The target was a DUF448 domain-containing protein from a Candidatus Rokubacteria bacterium.

Target sequence (its residues carry no prefix): MDDGTRERGTTRRWRRPGVSASAIPWRTCIGCRKVKPQADLMRLVRGPDGRVEMDRRGPGRGAYVCTSEECIGRALKGGRLAQAFRKPCEAGESLTRWVPRR

Starting antibody Fv (heavy chain H: and light chain L:, each numbered sequentially): VH: QVQLQESGPGLVKPSETLSLTCTVSGYSISSGDYWGWIRQPPGKGLEWIGSIDHSGSSYYNPSLKTRVTISVDTSKNQFSLKLSSVTAADTAVYYCARESYLSDSEDSGGVFVFDIWGQGTMVTVSS VL: QSALTQPPSASGSPGQSVTISCTGTSSDVGYVFYVSWYQQHPGKAPKLMIYEVSNRPSGVPDRFSGSKSGNTASLTVSGLQAEDEADYYCSSQDTEGYVVFGGGTKLTVL

Here is the predicted structure of the unmutated complex.
Amino acid sequence: MDDGTRERGTTRRWRRPGVSASAIPWRTCIGCRKVKPQADLMRLVRGPDGRVEMDRRGPGRGAYVCTSEECIGRALKGGRLAQAFRKPCEAGESLTRWVPRR
Amino acid sequence: QVQLQESGPGLVKPSETLSLTCTVSGYSISSGDYWGWIRQPPGKGLEWIGSIDHSGSSYYNPSLKTRVTISVDTSKNQFSLKLSSVTAADTAVYYCARESYLSDSEDSGGVFVFDIWGQGTMVTVSS
Amino acid sequence: QSALTQPPSASGSPGQSVTISCTGTSSDVGYVFYVSWYQQHPGKAPKLMIYEVSNRPSGVPDRFSGSKSGNTASLTVSGLQAEDEADYYCSSQDTEGYVVFGGGTKLTVL
């Protein structure tokens, strides 16, 4: 392992040794550009077929978005996904059919 | 290859509006990037002015916000800076830059960074 | 005043390693989690050297490395060469997505 914060094998670990609350990873939302703790954002992953899905634990390059209609809508526009993943992207069903709970 | 080039008057009178244009070649301004303006007074550090995406969503440095407008002309593949009510303190080299969301590993998050810069243009505010 | 603090200068002899620090001035840890580093030679535009604390863009030599500990990010230049003499700026986003630059560090190769 070349960094001490890399998870060993999977993202399904419920806690990471040695990480304080102030050291929790922070990410930029690709929709609104705000920087938030990773836990407050939804992870997006580009699969082998180029389809991007919401996937909190999947392997591969991640991008992050607020779980709001505005931010998800902005993530789907203007080539934002393709820029973020540096590859052609198609929005998957978790994005195109996303609705707020309630 | 992606190139950014600043253009505009190099001399502006006090109280007038500084106006610059950045022309993007080899890359579409309608991509998912942001497009930024950064300035550097002679012998001083870098100061972010603001950033905009092609849809017109803009973010401005709070210290300049009341005087700054950034705009995009997608038909010309250009974005522009206007800074009103200038003083000698606005004398600087002005850079335009592409601000890209970079995500490089399975477990890292993304961040916007300025990965491609123009050469810069000197603007002097003087009577 | 910048929310990111850098020493105004650093120096080293050819072949040595030099470390430049970048410290957040508030407890908002967002500043140091996403630090990037820019190199600027006199009269030239800045060049992105490091992003997201420790990642190098294509074409940046591996003797440039980044790290973070607590509220401080660091740029280390190993195997110092004359061409490394330049100004170095750290940068980050605050929680509102606004960009912040450190004050800059002039690196002198002795």
């Amino acid at each position: 392992m070349d960094d001490g914060t890399r998870e060993r094998g999977t993202t399904r670990r419920w806690r990471r040794p040695g990480v304080s609350a102030s050291a929790i990873p922070w990410r930029t939302c690709i929709g609104c550009r705000k920087v938030k703790p990773q836990a407050d954002l939804m992870r997006l992953v580009r699969g082998p077929d180029g389809r991007v899905e919401m996937d909190r634990r999947g392997p591969g390059r991640g991008a992050y978005v607020c779980t709001s209609e505005e931010c998800i809508g902005r993530a789907l526009k203007g080539g934002r996904l393709a820029q973020a993943f540096r590859k052609p992207c198609e929005a998957g069903e978790s994005l195109t059919r996303w609705v707020p709970r309630r | 290859q992606v190139q950014l080039q600043e253009s505009g008057p190099g001399l502006v009178k006090p109280s007038e509006t500084l106006s610059l244009t950045c022309t993007v070649s080899g890359y579409s301004i309608s991509s998912g990037d942001y497009w930024g303006w950064i300035r550097q007074p002679p012998g001083k550090g870098l100061e972010w002015i603001g950033s905009i995406d092609h849809s017109g969503s803009s973010y401005y440095n709070p210290s300049l916000k009341t005087r700054v407008t950034i705009s995009v002309d997608t038909s010309k593949n250009q974005f522009s800076l206007k800074l009103s009510s200038v003083t000698a303190a606005d004398t600087a080299v002005y850079y335009c830059a592409r601000e890209s969301y970079l995500s490089d590993s399975e477990d890292s998050g993304g961040v916007f960074v300025f990965d491609i810069w123009g050469q810069g243009t000197m603007v002097t505010v003087s009577s | 005043q910048s929310a990111l603090t850098q020493p105004p200068s650093a120096s080293g002899s050819p072949g040595q390693s030099v470390t430049i620090s970048c410290t957040g001035t508030s407890s908002d840890v967002g500043y140091v989690f996403y630090v990037s580093w820019y190199q600027q030679h006199p009269g030239k535009a800045p060049k992105l050297m490091i992003y997201e604390v420790s990642n190098r863009p294509s074409g940046v030599p591996d003797r440039f490395s980044g790290s973070k500990s607590g509220n401080t990010a660091s740029l280390t230049v190993s195997g110092l060469q004359a061409e490394d003499e330049a100004d170095y700026y750290c940068s980050s986003q605050d929680t509102e997505g606004y960009v912040v630059f450190g004050g800059g560090t002039k690196l002198t190769v002795l």

All structures and binding outcomes here were predicted from modeled interfaces, not measured.

## Mutant 1: H:G32 and H:Y34

Substituting G to F at position H:32 and Y to R at position H:34, both in CDR-H1, sharply decreased predicted affinity. H:G32 had hydrogen-bonded through its backbone to G78 and R80, while H:Y34 had rested against R33. The mutant could not be placed reliably on the target. Crowding by phenylalanine or repulsion between arginines might have been responsible. The starting design remained the incumbent, the best so far.

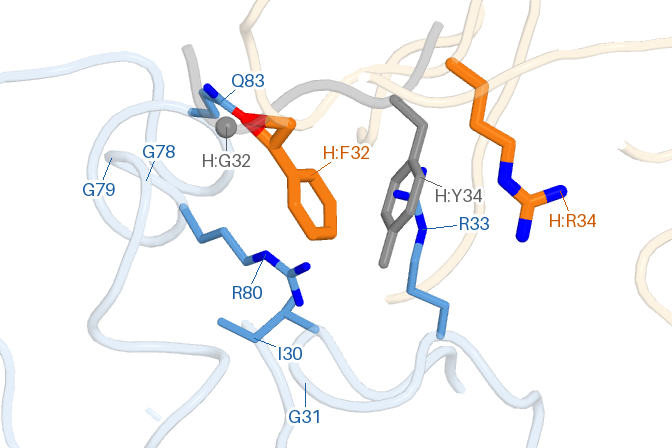
G to F at H:32 and Y to R at H:34 near R33, G78 and R80, with old side chains gray, new ones orange and target residues blue. Each close-up shows one of several predicted models, with close polar atoms joined by dashes; some don't hold up in repeat predictions, and the text doesn't count them.

## Mutant 2: H:S105 and L:F33

With S to Q at position H:105 and F to I at position L:33, predicted binding was essentially unchanged. Neither original residue had made steady contact. The glutamine grazed R61 and the isoleucine settled against W26, apparently adding too little to displace the incumbent.

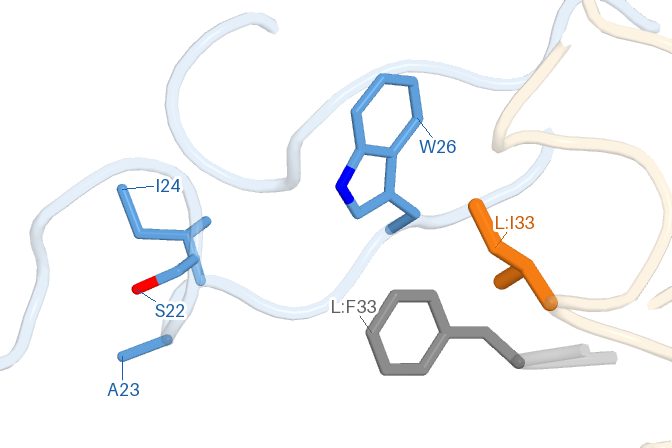
F to I at L:33, beside I24 and W26.

## Mutant 3: L:E96

Changing E to V at position L:96, in CDR-L3, was computed to be neutral and was not retained. A salt bridge to K34 gave way to a faint contact. Ion pairs must repay the cost of shedding water, and this one seemed to yield little net benefit.

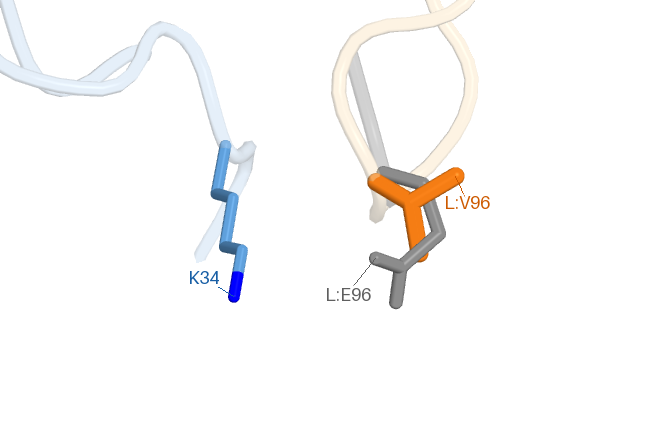
E to V at L:96, beside K34.

## Mutant 4: H:S31 and H:D53

The mutant carrying S to T at position H:31 and D to N at position H:53 greatly underperformed the incumbent in silico. H:S31 had only brushed G78, whereas H:D53 in CDR-H2 had formed a salt bridge with R80. No dependable complex emerged. Loss of that negative charge was the likelier cause, though it was not tested alone.

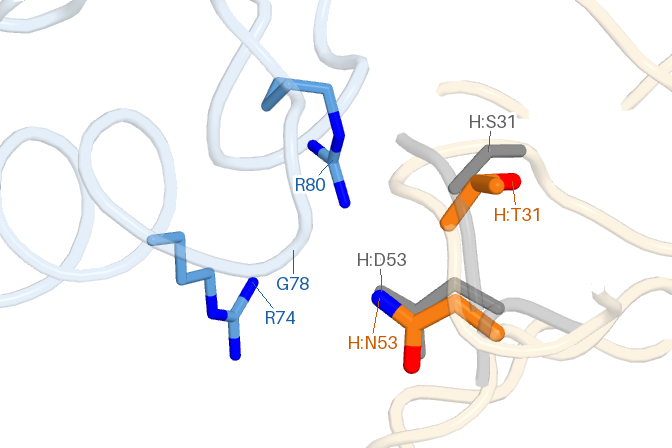
D to N at H:53 and S to T at H:31, with R74, G78 and R80.

## Mutant 5: H:G110

Predicted affinity held steady after G to L at position H:110, in CDR-H3. Where glycine had skimmed T28, leucine hydrogen-bonded to it through the backbone and leaned against A84. Hydrogen bonds also appeared from H:D107 to Y64 and from L:Q93 to the R33 backbone. The contacts did not explain why no gain followed, and the incumbent stayed.

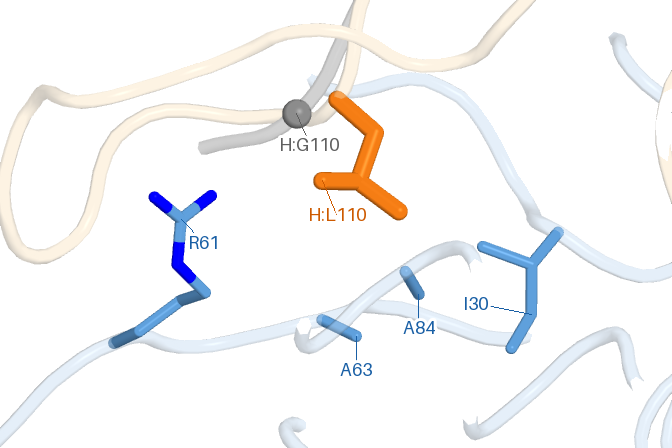
G to L at H:110, among I30, R61, A63 and A84.

## Mutant 6: H:G32, H:S57 and L:Q93

Combining G to R at position H:32, S to K at position H:57 and Q to R at position L:93 was computed to be highly unfavorable. The original residues had lain near R80, R74 and R33, respectively, and the mutant found no convincing binding mode. Each substitution brought positive charge toward an arginine, suggesting repulsion, although bulk at H:32 could again have contributed. The mutant was discarded.

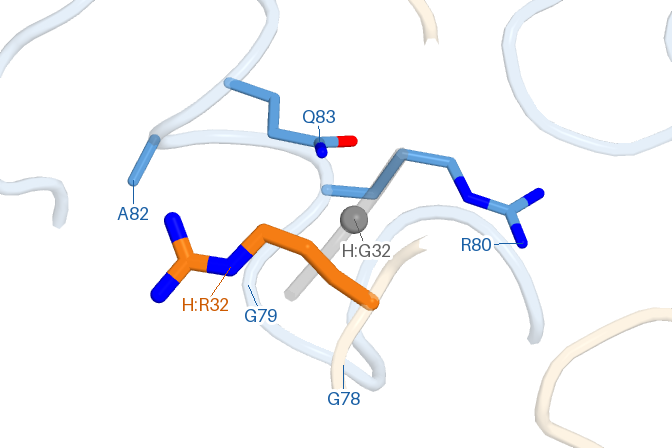
G to R at H:32, near G78, G79, R80 and Q83.

## Mutant 7: H:D33 and H:S51

D to F at position H:33, together with S to Q at position H:51, performed on a par with the incumbent in silico. Phenylalanine gave up the aspartate's hydrogen bond to Q83 but lay against I30, R80, Q83 and A84. Glutamine, like serine, scarcely reached R33. Meanwhile H:G32 lost its backbone hydrogen bonds, perhaps offsetting the broader packing. Neither substitution was kept.

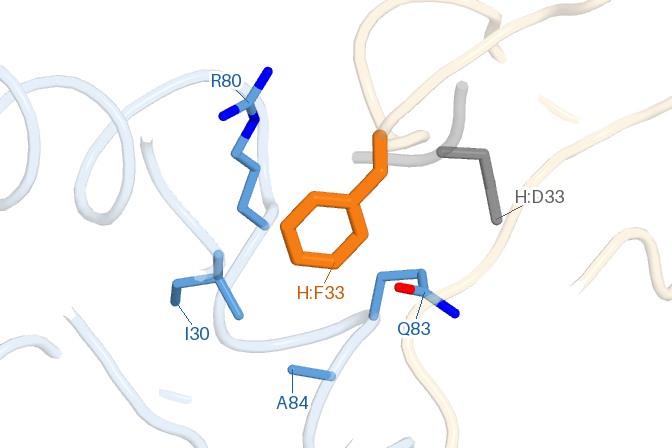
D to F at H:33, with I30, R80, Q83 and A84.

## Mutant 8: H:S31

Substituting S to D at position H:31 made no appreciable difference to predicted binding. A glancing contact with G78 spread to G79 and Q83, while H:Y101 lost its backbone hydrogen bond to Q83. The new charge found no partner, which may explain why the incumbent stood.

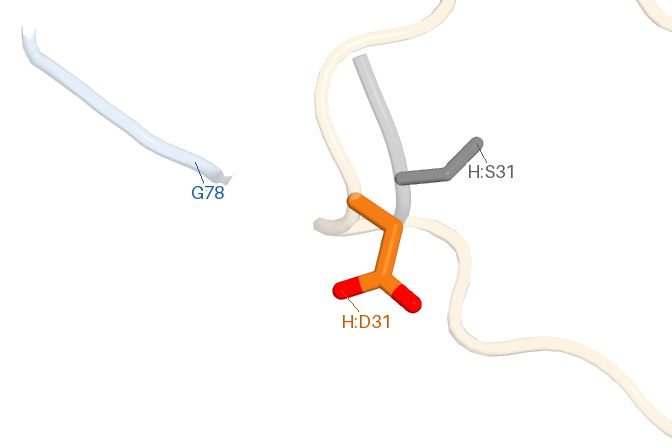
S to D at H:31, beside G78.

## Mutant 9: H:D53 and L:Y34

With D to Y at position H:53 and Y to K at position L:34, the antibody was predicted to bind far worse. The first removed the salt bridge partner of R80. The second replaced a CDR-L1 tyrosine that had contacted W26 and hydrogen-bonded to its backbone and to R27. Lacking a trustworthy modeled complex, this rejected mutant could not show which loss mattered more.

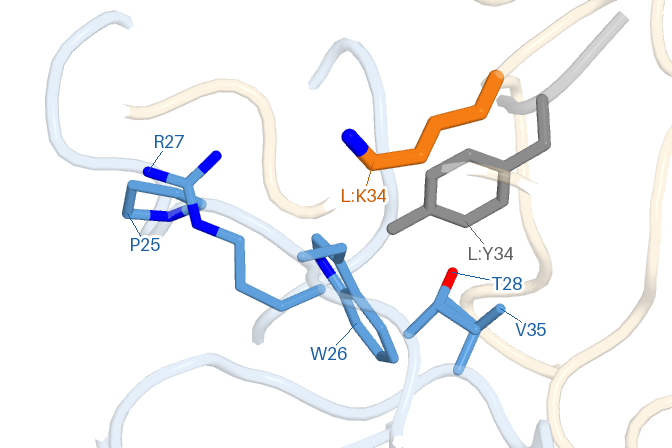
Y to K at L:34, near P25, W26 and R27.

## Mutant 10: H:S51

S to D at position H:51 left predicted affinity about level and was set aside. A marginal contact with R33 became a salt bridge, while H:E106 lost its packing against G60. Since H:E99 already paired with R33, another carboxylate may have had little to offer.

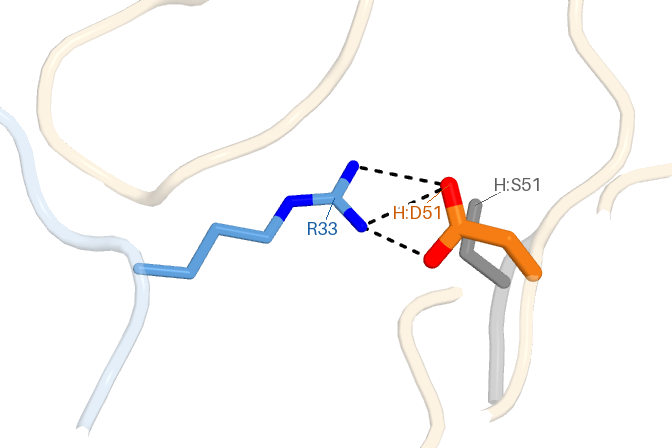
S to D at H:51, beside R33.

## Mutant 11: H:D33

For D to E at position H:33, predicted affinity increased. Glutamate still lay against Q83 but lacked the aspartate's hydrogen bond, and H:F112 gained contact with I30. The longer side chain kept the charge and may have let neighboring loops settle better, although the contacts offered only a partial explanation. This mutant became the incumbent.

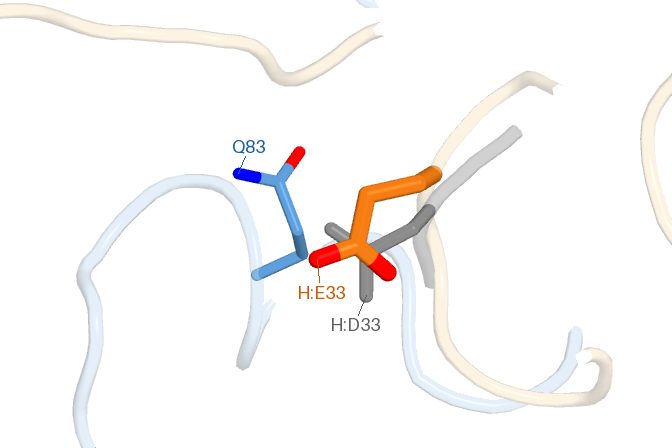
D to E at H:33, beside Q83.

## Mutant 12: H:H54, H:Y59 and L:E96

A mutant bearing H to T at position H:54, Y to H at position H:59 and E to N at position L:96 outperformed the incumbent in silico. Threonine touched G78 more lightly than histidine had. H:H59 preserved the hydrogen bond to the C32 backbone and the packing against R33, but lost the tyrosine's packing against C32 and hydrogen bond to R74. The K34 salt bridge disappeared, as did packing between L:Y34 and R27. These thinner contacts did not explain the gain, and no single substitution could be credited. All three were carried forward.

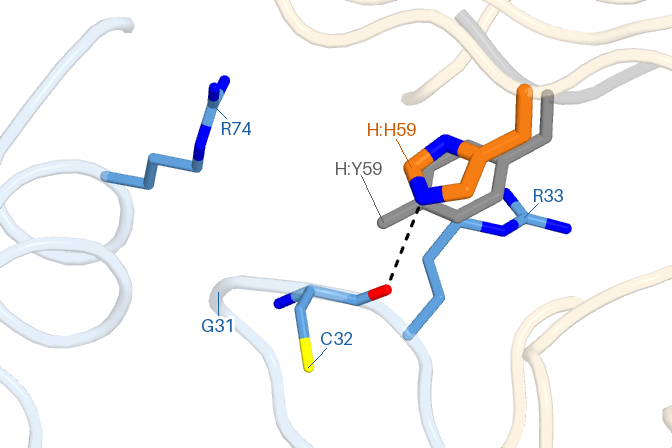
Y to H at H:59, with C32, R33 and R74.

## Mutant 13: H:S30, H:Y101 and H:D107

Predicted affinity decreased steeply with S to N at position H:30, Y to V at position H:101 and D to T at position H:107. Asparagine lost the serine's slight contacts with G78 and G79, while threonine maintained the backbone hydrogen bond to R27. Valine lay against Q83 and A84 but lacked the tyrosine's contact with I30 and backbone hydrogen bond to Q83. L:F33 also lost contact with W26. The shortened side chain at H:101 was the leading suspect, and the incumbent was retained.

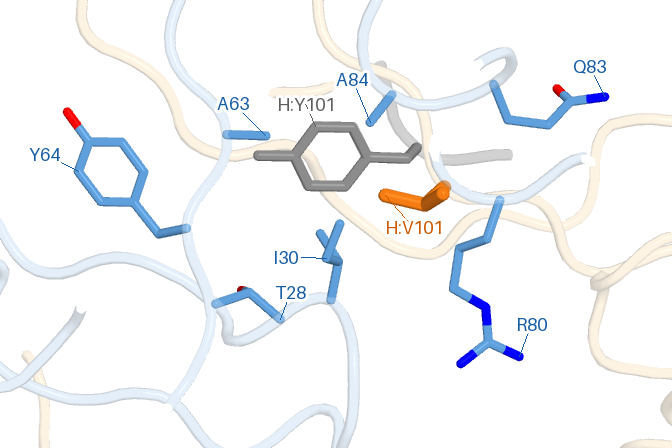
Y to V at H:101, with T28, I30, Q83 and A84.

## Mutant 14: H:Y101

On its own, Y to V at position H:101 was computed to be strongly unfavorable. Valine merely grazed Q83 and R86, and H:G32 lost its hydrogen bond to G78. This substitution was therefore sufficient for a loss like the preceding one. In neither mutant did valine engage I30, suggesting that the aromatic ring's reach mattered. The incumbent kept its tyrosine.

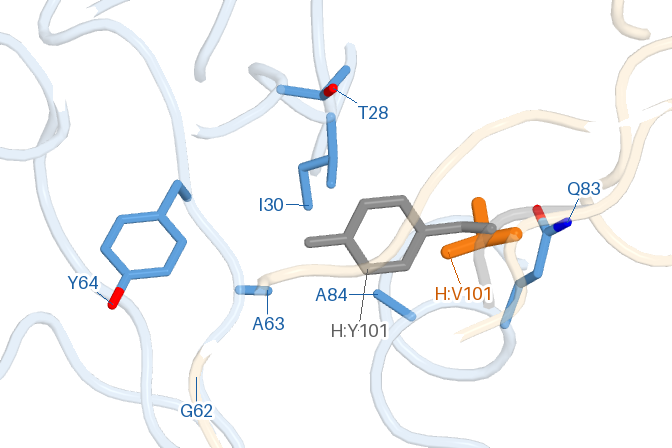
Y to V at H:101, near I30, A63, Q83 and A84.

## Mutant 15: H:G109 and L:N55

After G to R at position H:109 and N to T at position L:55, the antibody was predicted to bind better. Glycine had been in loose contact with R27, G62 and Y64. Arginine lay along R27 and V35 and made a backbone-to-backbone hydrogen bond with T28. The backbones of H:E106 and H:G110 gained hydrogen bonds to R27 and T28, respectively, and L:Y31 met P25. These gains apparently outweighed lost contacts from H:F112 to I30 and from L:F33 and L:Y34 to W26. Position L:55 had no steady contact before or after, so arginine was the more plausible contributor, though it was not isolated. Both substitutions were kept.

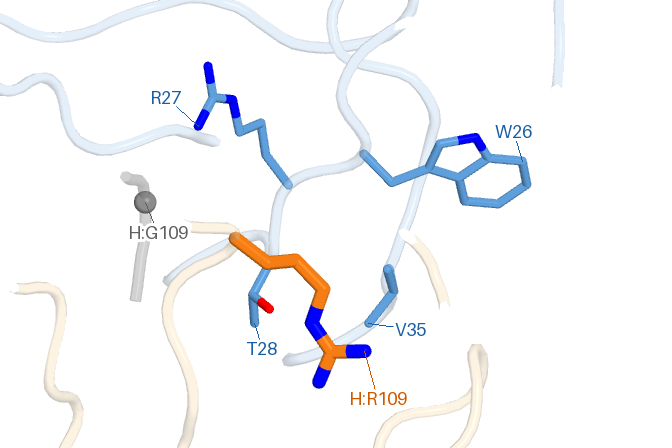
G to R at H:109, with W26, R27, T28 and V35, and the old binder laid onto the new pose.

## What the predictions favored

Mutant 15, which also carried the substitutions of mutants 11 and 12, was the best overall. It had a confidently modeled interface and far outperformed the starting design in silico.

Final sequence: VH: QVQLQESGPGLVKPSETLSLTCTVSGYSISSGEYWGWIRQPPGKGLEWIGSIDTSGSSHYNPSLKTRVTISVDTSKNQFSLKLSSVTAADTAVYYCARESYLSDSEDSRGVFVFDIWGQGTMVTVSS VL: QSALTQPPSASGSPGQSVTISCTGTSSDVGYVFYVSWYQQHPGKAPKLMIYEVSTRPSGVPDRFSGSKSGNTASLTVSGLQAEDEADYYCSSQDTNGYVVFGGGTKLTVL

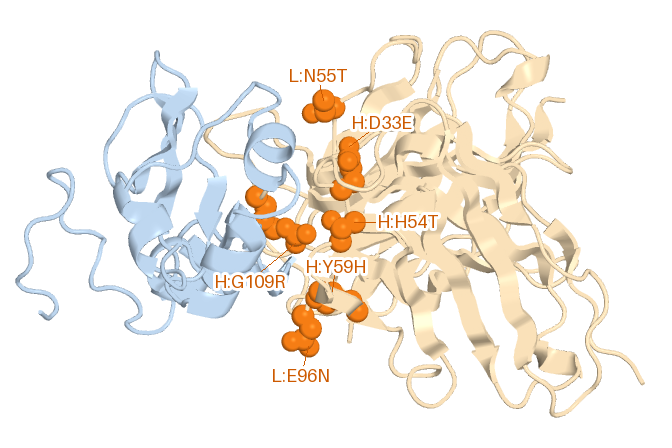
The whole final complex, with the target pale blue, the binder pale orange and side chains differing from the start as orange spheres.

The predictions favored a large aromatic side chain at H:101, spanning I30 and A84, and glutamate at H:33 against Q83. Evidence from combined substitutions also supported glycine at H:32, aspartate at H:53 for R80, and arginine at H:109, where CDR-H3 hydrogen-bonded along R27 and T28. In the final model, R33 was held by the charge of H:E99 and the rings of H:Y34, H:H59 and H:F112, while H:D104 paired with R86 and L:Y31 and L:V32 covered W26.

Extra acids at H:31 or H:51 brought no predicted benefit, and L:96 needed no charge. The clearest change to avoid was shrinking H:Y101 to valine. Mutants that enlarged H:G32, neutralized H:D53 or put basic residues at H:34, H:57, L:34 or L:93 were also disfavored, although each of those substitutions was tested only alongside others.